Designing a minibinder for an almond disease resistance protein

The target is a CC-NBS-LRR class disease resistance protein from Prunus dulcis, possibly a single domain of it: MANLAKLEFAALDLSGDNYLSWVLDAKIHLRANGLGQTIVDENDASPEENAKAMIFLRRHIHEALKSEYVVVDEPLVLWKALGERYDHQRTVTLPRARYE

The starting design is a helical minibinder of 65 residues: DDEDLKEELIELLKESGSEYYEFFYDLLRELEEEIAKFFPPGSPERREYKRQLYRVFIRRIRNLS

Structure prediction before any mutation:
Amino acid sequence: MANLAKLEFAALDLSGDNYLSWVLDAKIHLRANGLGQTIVDENDASPEENAKAMIFLRRHIHEALKSEYVVVDEPLVLWKALGERYDHQRTVTLPRARYE
Amino acid sequence: DDEDLKEELIELLKESGSEYYEFFYDLLRELEEEIAKFFPPGSPERREYKRQLYRVFIRRIRNLS
Repeated sequence: MANLAKLEFAALDLSGDNYLSWVLDAKIHLRANGLGQTIVDENDASPEENAKAMIFLRRHIHEALKSEYVVVDEPLVLWKALGERYDHQRTVTLPRARYE
Repeated sequence: DDEDLKEELIELLKESGSEYYEFFYDLLRELEEEIAKFFPPGSPERREYKRQLYRVFIRRIRNLS
């Protein structure tokens, strides 16, 4: 069995510069640990699985983000919030970069 | 271009073995579907986002031990 858990997983930076890398790393590691469903809409993850995913995600985001989202206790909610924060920024930035 | 990068990624996945191939290919398809939600087909923005995705993915696959 291949050990995907050895793959590098850097914490999400506050700037979001590594957001795409972080998303890939998070999905790899969650799936490798049987937790891939915790960040999918309409999942049937157990409270234990959700707790494990929350601990995992919190360990891999900047301390300021951890503080900002301290009341969030569902991995899917955290996942969507980070996507709203960082994915939309990159989408807006890409058209402007092309313009220049 | 992005098609060239995708071809390189697929070749790297084939070299990683069949266990890794299925795992990463399924993940790649999911990520491409997510990109499609934000960009129209054929847009330069979709192509550039895909190029960034494929480069990140290639870097990770090359780091497998």

All structures here are computer models, and binding effects are predicted by evaluating those models, with nothing measured.

The site centres on a target helix bearing Leu20, Ser21, Leu24, Asp25, Lys27, Ile28 and Arg31, flanked by the N-terminal loop around Leu4 and a later helix around Asp87. The binder's second helix brings Tyr20, Phe23, Phe24, Leu27 and Leu31 to this surface, along with the acidic Glu30 and Glu34. Its third helix contributes Glu45, Tyr49, Leu53, Val56, Phe57, Arg60 and Leu64. Each round makes replacements in the binder, working from the running best, which is initially the starting design.

Round 1 puts leucine in place of both Phe23 and Asp26, and tyrosine in place of Leu53. This mutant looks, by prediction, like a long step backward. Originally Phe23 lies against target Leu4, Ile28 and Arg31, Leu53 meets target Leu20, and Asp26 only grazes the target. The variant has no dependable pose, and the blame cannot be apportioned.

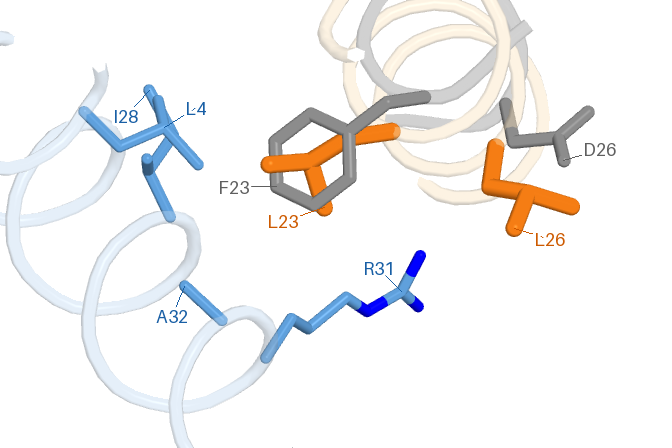
Leucines in place of Phe23 and Asp26 near target Leu4, Ile28 and Arg31, with old side chains gray, new ones orange and target residues blue. In every panel, a dashed line is a polar contact in that particular model; the text goes by what most predictions agree on, which may be fewer bonds.

Round 2 puts asparagine in place of Gln52. The variant is predicted to bind less avidly than the running best. The glutamine brushes target Leu20, while the shorter amide holds no contact. The pose shifts, drawing binder Phe23 and Phe24 off target Ile28, though so faint an original contact hardly explains this.

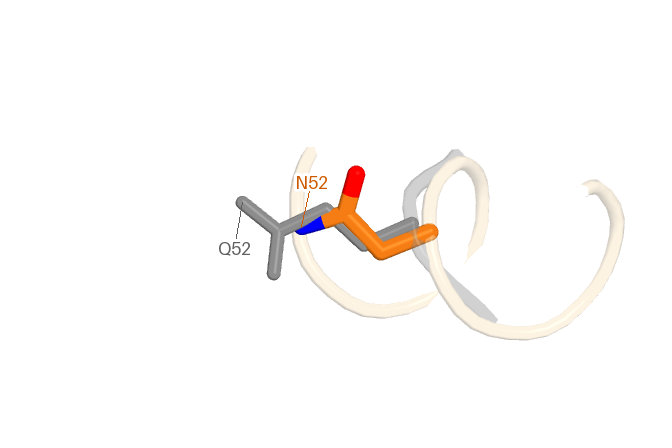
Asparagine in place of Gln52, with the old binder laid onto the new pose and no target residue close enough to draw.

Round 3 puts glycine in place of both Tyr20 and Glu45, and arginine in place of Gln52. Predicted recognition is poorer than in the running best. The glycines give up contacts with target Ala2, Leu4 and Pro95, and may also loosen their helices. Arg52 forms a salt bridge with target Asp25, but in a different pose.

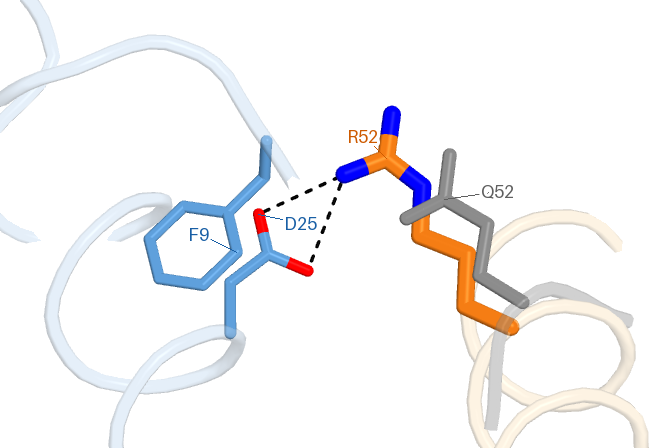
Arginine in place of Gln52 near target Phe9 and Asp25, with the old binder laid onto the new pose.

Round 4 puts phenylalanine in place of Leu53. The modelled mutant looks like a major setback. The leucine rests against target Leu20, whereas the variant finds no reliable pose. Both side chains are hydrophobic, so the likely problem is the ring's bulk, which might also apply to the tyrosine of round 1.

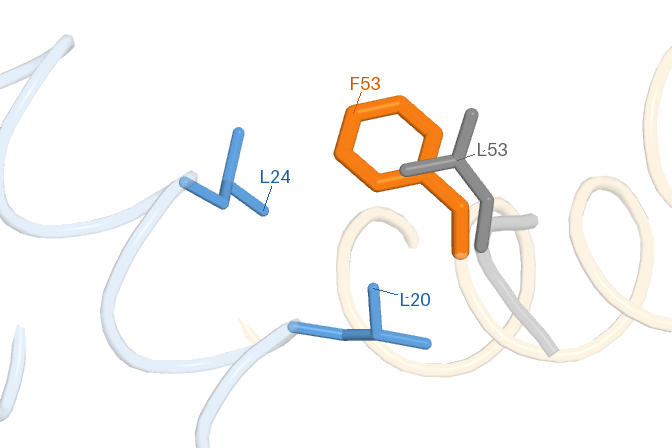
Phenylalanine in place of Leu53 near target Leu20 and Leu24.

Round 5 puts glycine in place of Glu45, histidine in place of Gln52 and leucine in place of Val56. The variant is expected to bind far less avidly. In a shifted pose, His52 hydrogen-bonds to target Tyr99, and position 56 moves from target Ser21 to Ile28, which binder Phe23 and Phe24 abandon. The new contacts apparently do not compensate, but no single replacement can be faulted.

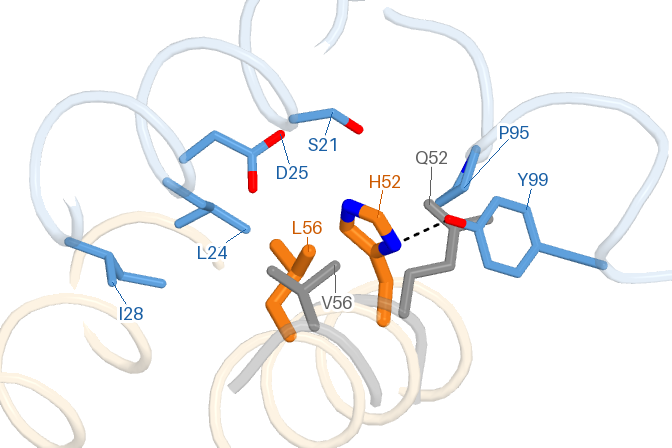
Histidine in place of Gln52 and leucine in place of Val56 near target Ile28, Pro95 and Tyr99, with the old binder laid onto the new pose.

Round 6 puts leucine in place of Phe38, alanine in place of Glu48 and lysine in place of Leu64. Computed recognition falls below that of the running best. Position 38 trades a glancing touch on target Asp87 for contact with Gln89, and position 48 stays clear of the target. Lys64 loses the leucine's hydrophobic contact with target Leu7, a plausible but untested cause.

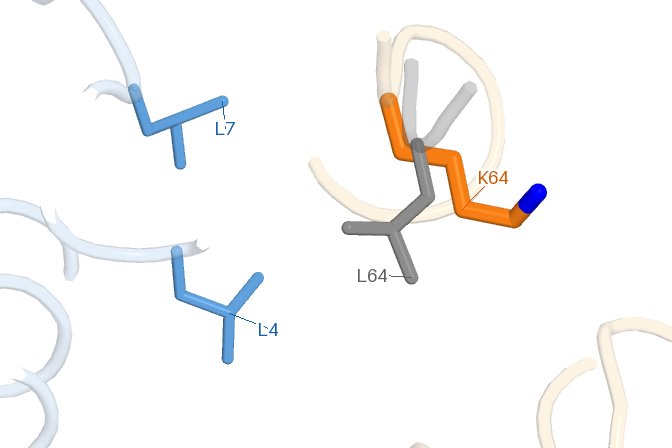
Lysine in place of Leu64 near target Leu4 and Leu7.

Round 7 puts lysine in place of Glu30. In the model, this looks like a severe loss. The glutamate forms salt bridges with target Lys27 and Arg31, and the variant has no trustworthy pose. Reversing the charge probably turns attraction into repulsion.

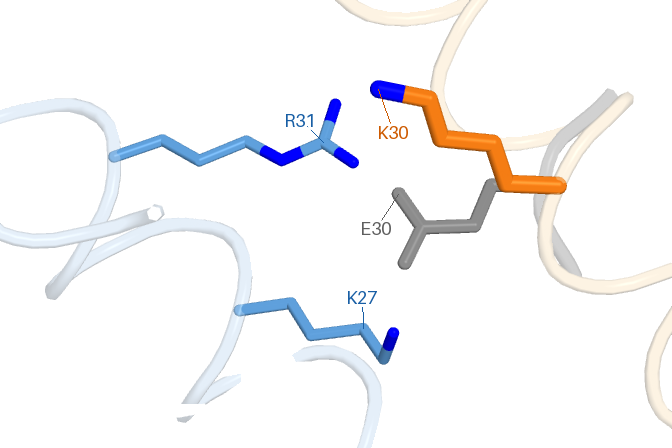
Lysine in place of Glu30 near target Lys27 and Arg31, with the variant laid onto the earlier pose.

Round 8 puts methionine in place of Leu31. The variant is predicted to bind more avidly and becomes the running best. Both side chains lie against target Lys27, but flexible, unbranched methionine may fit its aliphatic stem better. Elsewhere, binder Tyr20 gains a hydrogen bond to target Asn3 and binder Leu27 loses target Ile28, so the contacts give no clear explanation.

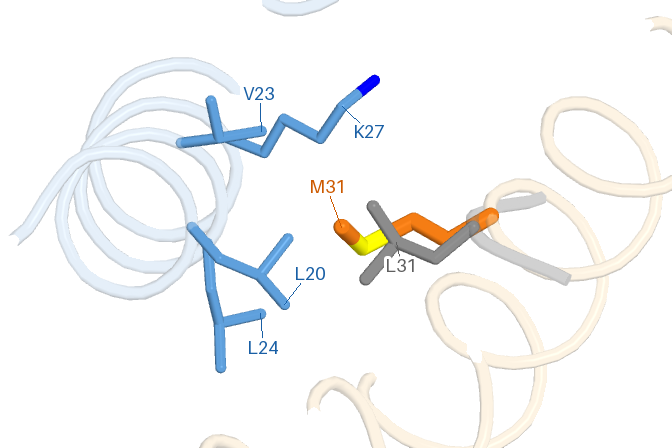
Methionine in place of Leu31 near target Val23, Leu24 and Lys27.

Round 9 puts tyrosine in place of Phe57. Predicted recognition is much poorer than in the running best. The ring still meets target Leu24 and its hydroxyl bonds to target Asp25, but the pose shifts, breaking the hydrogen bonds from binder Tyr20 and Tyr49 to target Asn3 and Asp87. Accommodating a polar group here seems to cost more than it returns.

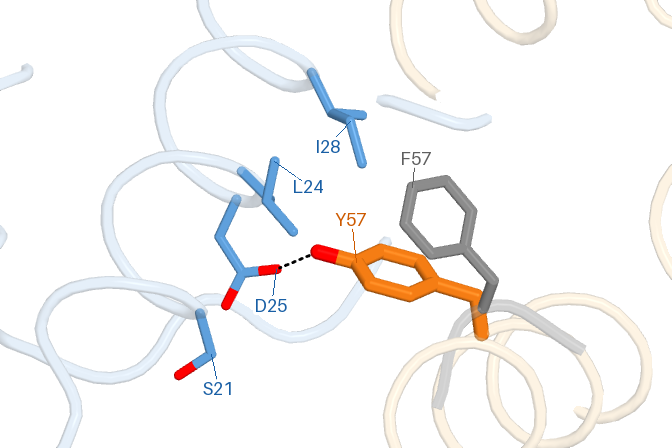
Tyrosine in place of Phe57 near target Leu24 and Asp25, with the old binder laid onto the new pose.

Round 10 puts phenylalanine in place of Tyr20, aspartate in place of Glu30 and glycine in place of Arg60. The mutant looks computationally like a large step backward, and no credible pose emerges. It lacks the hydroxyl that bonded to target Asn3, shortens the acid facing target Arg31 and removes the salt bridge to target Asp25. Any of these could matter.

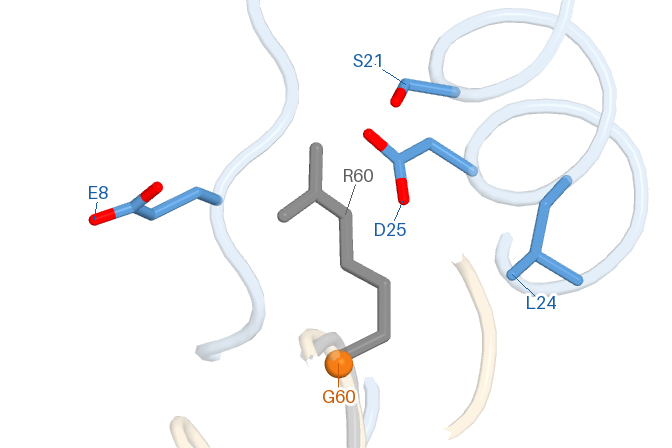
Glycine in place of Arg60 near target Ser21, Leu24 and Asp25, with the variant laid onto the earlier pose.

Round 11 puts lysine in place of Arg60. The variant is expected to bind about as well as the running best, which stays unchanged. Lysine keeps the salt bridge to target Asp25 and the contact with Leu24, and also reaches target Ile28 and the Glu8 backbone. Either long, positive side chain appears to serve.

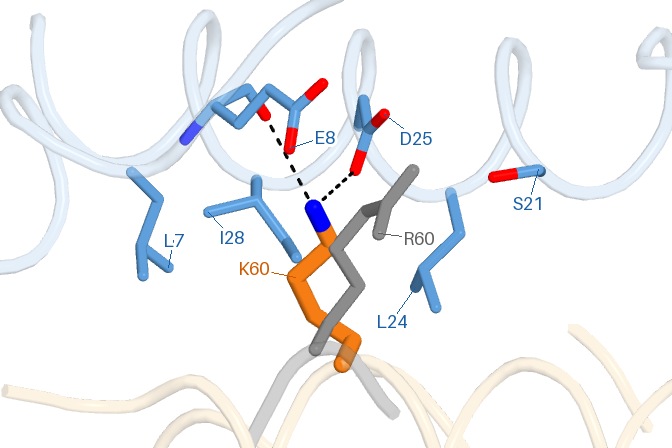
Lysine in place of Arg60 near target Glu8, Leu24, Asp25 and Ile28.

Round 12 puts leucine in place of Val56. Predicted recognition improves, making this the running best. Valine touches target Leu20, Ser21 and Leu24, while leucine keeps to Leu20 and Ser21. Binder Met31 now reaches target Leu24 and binder Glu30 regains target Lys27, although binder Tyr49 loses its bond to target Asp87. Leucine's greater reach and helix preference may help seat the binder. Its failure in round 5 came with other replacements and before Met31.

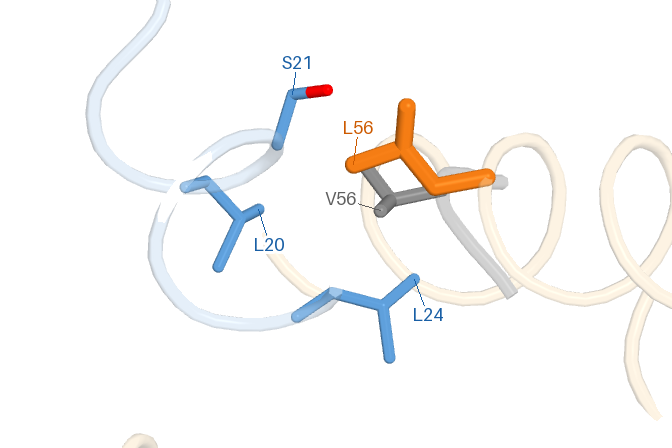
Leucine in place of Val56 near target Leu20, Ser21 and Leu24.

Round 13 puts arginine in place of Phe23. The prediction is of a steep decline. The ring sits among target Met1, Leu4, Ile28 and Arg31, and the variant has no settled pose. A positive charge probably suits neither this greasy patch nor the neighbouring target arginine.

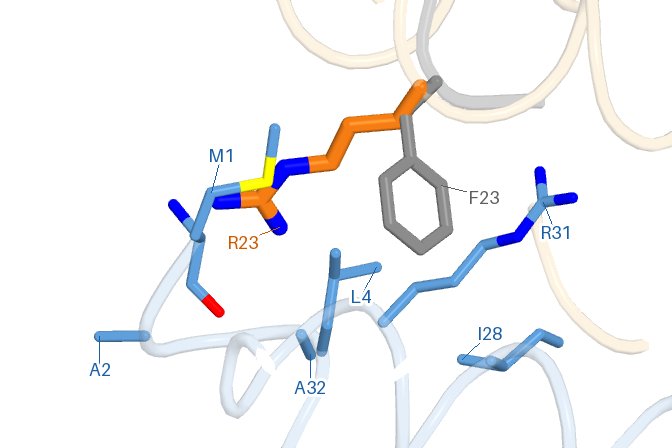
Arginine in place of Phe23 near target Met1, Leu4, Ile28 and Arg31, with the variant laid onto the earlier pose.

Round 14 puts glutamine in place of Glu30. The variant is predicted to bind about as avidly, and the glutamate is kept. The salt bridges to target Lys27 and Arg31 give way to a hydrogen bond with Arg31. Taken with round 7, this suggests that a neutral polar partner suffices where a positive one is repelled.

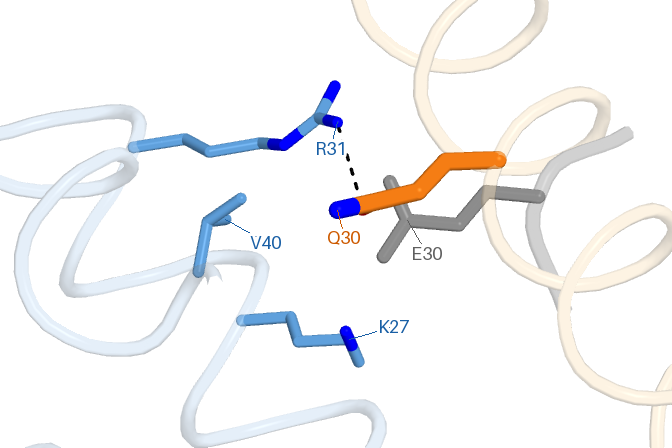
Glutamine in place of Glu30 near target Lys27 and Arg31.

Round 15 puts glutamine in place of Tyr49. Modelled recognition matches that of the running best, which stands. Tyrosine touches target Leu20, Arg90 and Leu94 and hydrogen-bonds to Arg90, whereas glutamine merely skims Leu20. The ring's contacts seem to be worth less than they look.

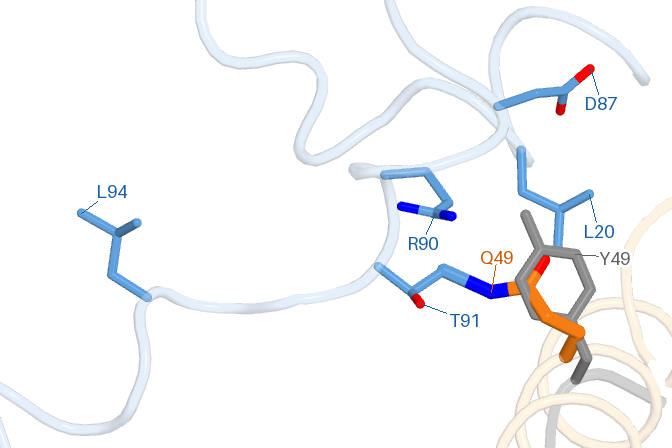
Glutamine in place of Tyr49 near target Leu20, Arg90 and Leu94.

Round 16 puts valine in place of Ile61. The computed mutant looks like a wash and is not adopted. Neither side chain holds a contact with the target, which probably explains the indifference.

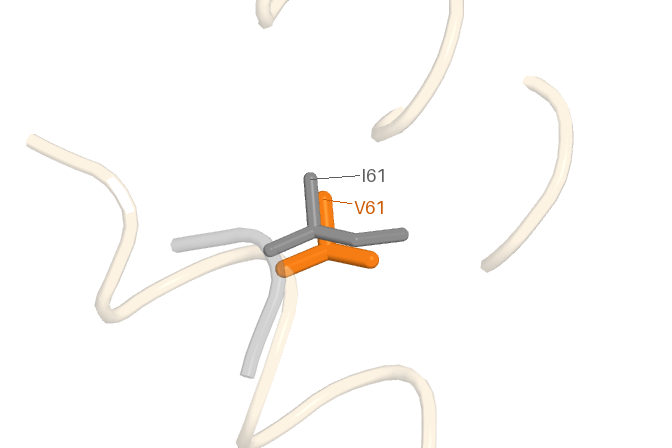
Valine in place of Ile61, with no target residue close enough to draw.

Round 17 puts alanine in place of Phe23. The variant is expected to bind far less avidly, and its pose is uncertain. A methyl group cannot span target Met1, Leu4, Ile28 and Arg31 as the ring does. With the arginine result, this implies a need for both bulk and hydrophobicity.

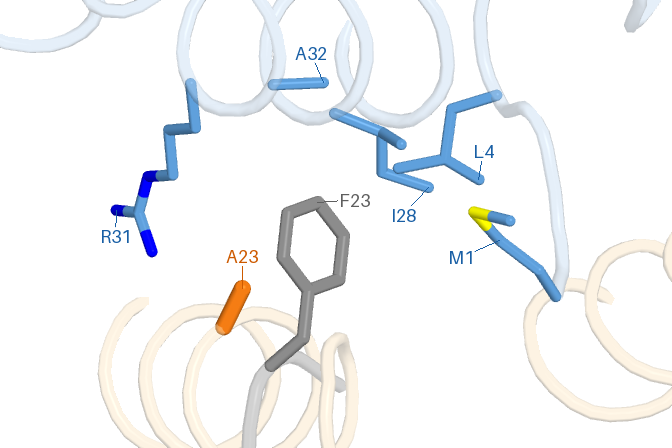
Alanine in place of Phe23 near target Met1, Leu4, Ile28 and Arg31.

Round 18 puts arginine in place of Glu45, methionine in place of Leu56 and aspartate in place of Phe57. Predicted recognition is far poorer. Position 45 remains peripheral, and Met56 adds target Leu24 to the leucine's contacts. Asp57 sets a charge against that same hydrophobic residue where a ring had been. It is the likeliest culprit, in keeping with round 9, but is not tested alone.

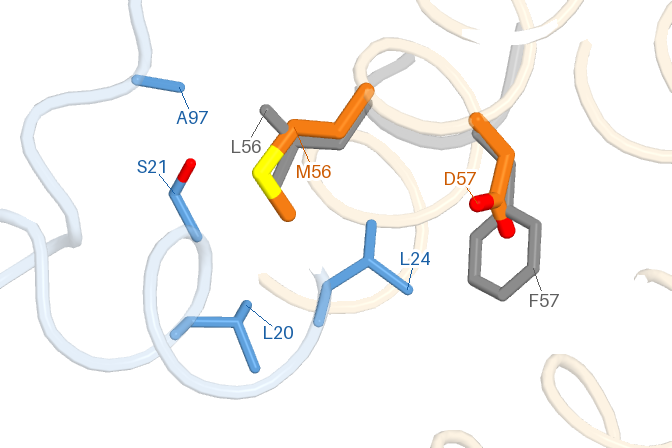
Methionine in place of Leu56 and aspartate in place of Phe57 near target Leu20, Ser21 and Leu24.

Round 19 puts alanine in place of Leu13, lysine in place of Phe38 and glutamine in place of Tyr49. By prediction this looks like an improvement, and all three replacements enter the running best. Position 13 stays away from the target, and Gln49, neutral on its own, again gives up the ring's contacts. Where Phe38 simply leaned on target Asp87, Lys38 adds a salt bridge. That pairing is an attractive explanation, though the credit belongs to the set.

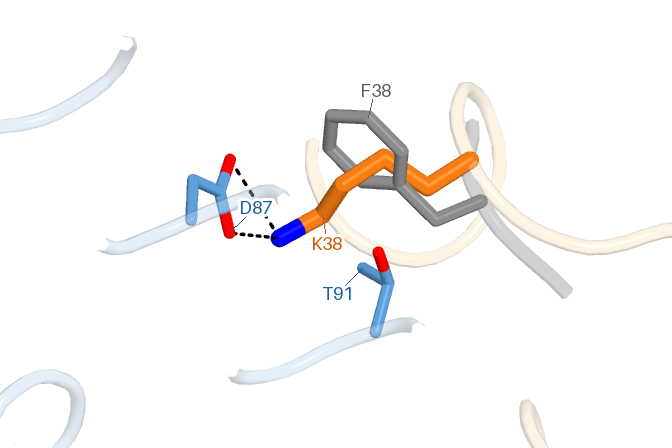
Lysine in place of Phe38 near target Asp87 and Thr91.

The overall best carries Ala13, Met31, Lys38, Gln49 and Leu56, and is predicted, with a confident interface, to bind far better than the start: DDEDLKEELIELAKESGSEYYEFFYDLLREMEEEIAKKFPPGSPERREQKRQLYRLFIRRIRNLS

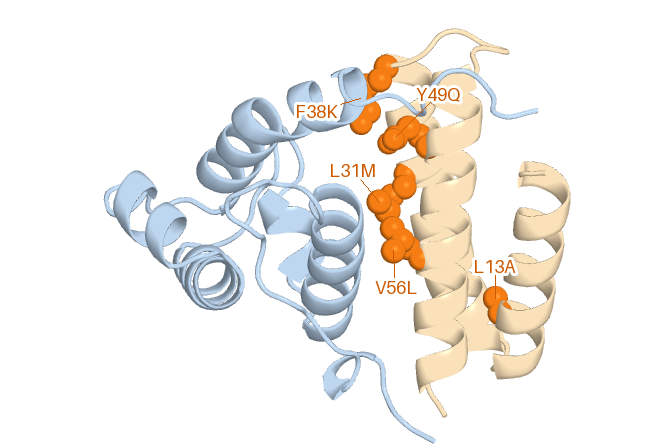
The final complex, with the target pale blue, the binder pale orange and side chains that differ from the start as orange spheres.

The predictions favor a hydrophobic centre with closely fitted side chains. Binder position 23 calls for a large nonpolar group such as phenylalanine against target Leu4 and Ile28, with binder Tyr20, Phe24, Leu27 and Leu64 completing the cover. Along target Leu20, Ser21, Leu24 and Lys27, the models prefer binder methionine at 31, leucine at 53 and 56, and phenylalanine at 57.

Around that centre they favor complementary polar groups on the binder: glutamate or glutamine at 30 facing target Arg31, arginine or lysine at 60 facing target Asp25, and possibly lysine at 38 facing target Asp87. Binder positions 49 and 61 tolerate the smaller residues tried. The predictions argue against a small or positive residue at 23, a positive charge at 30, a ring at 53, polarity at 57 and shortening Gln52, and they give little reward for new polar contacts that come with a displaced pose.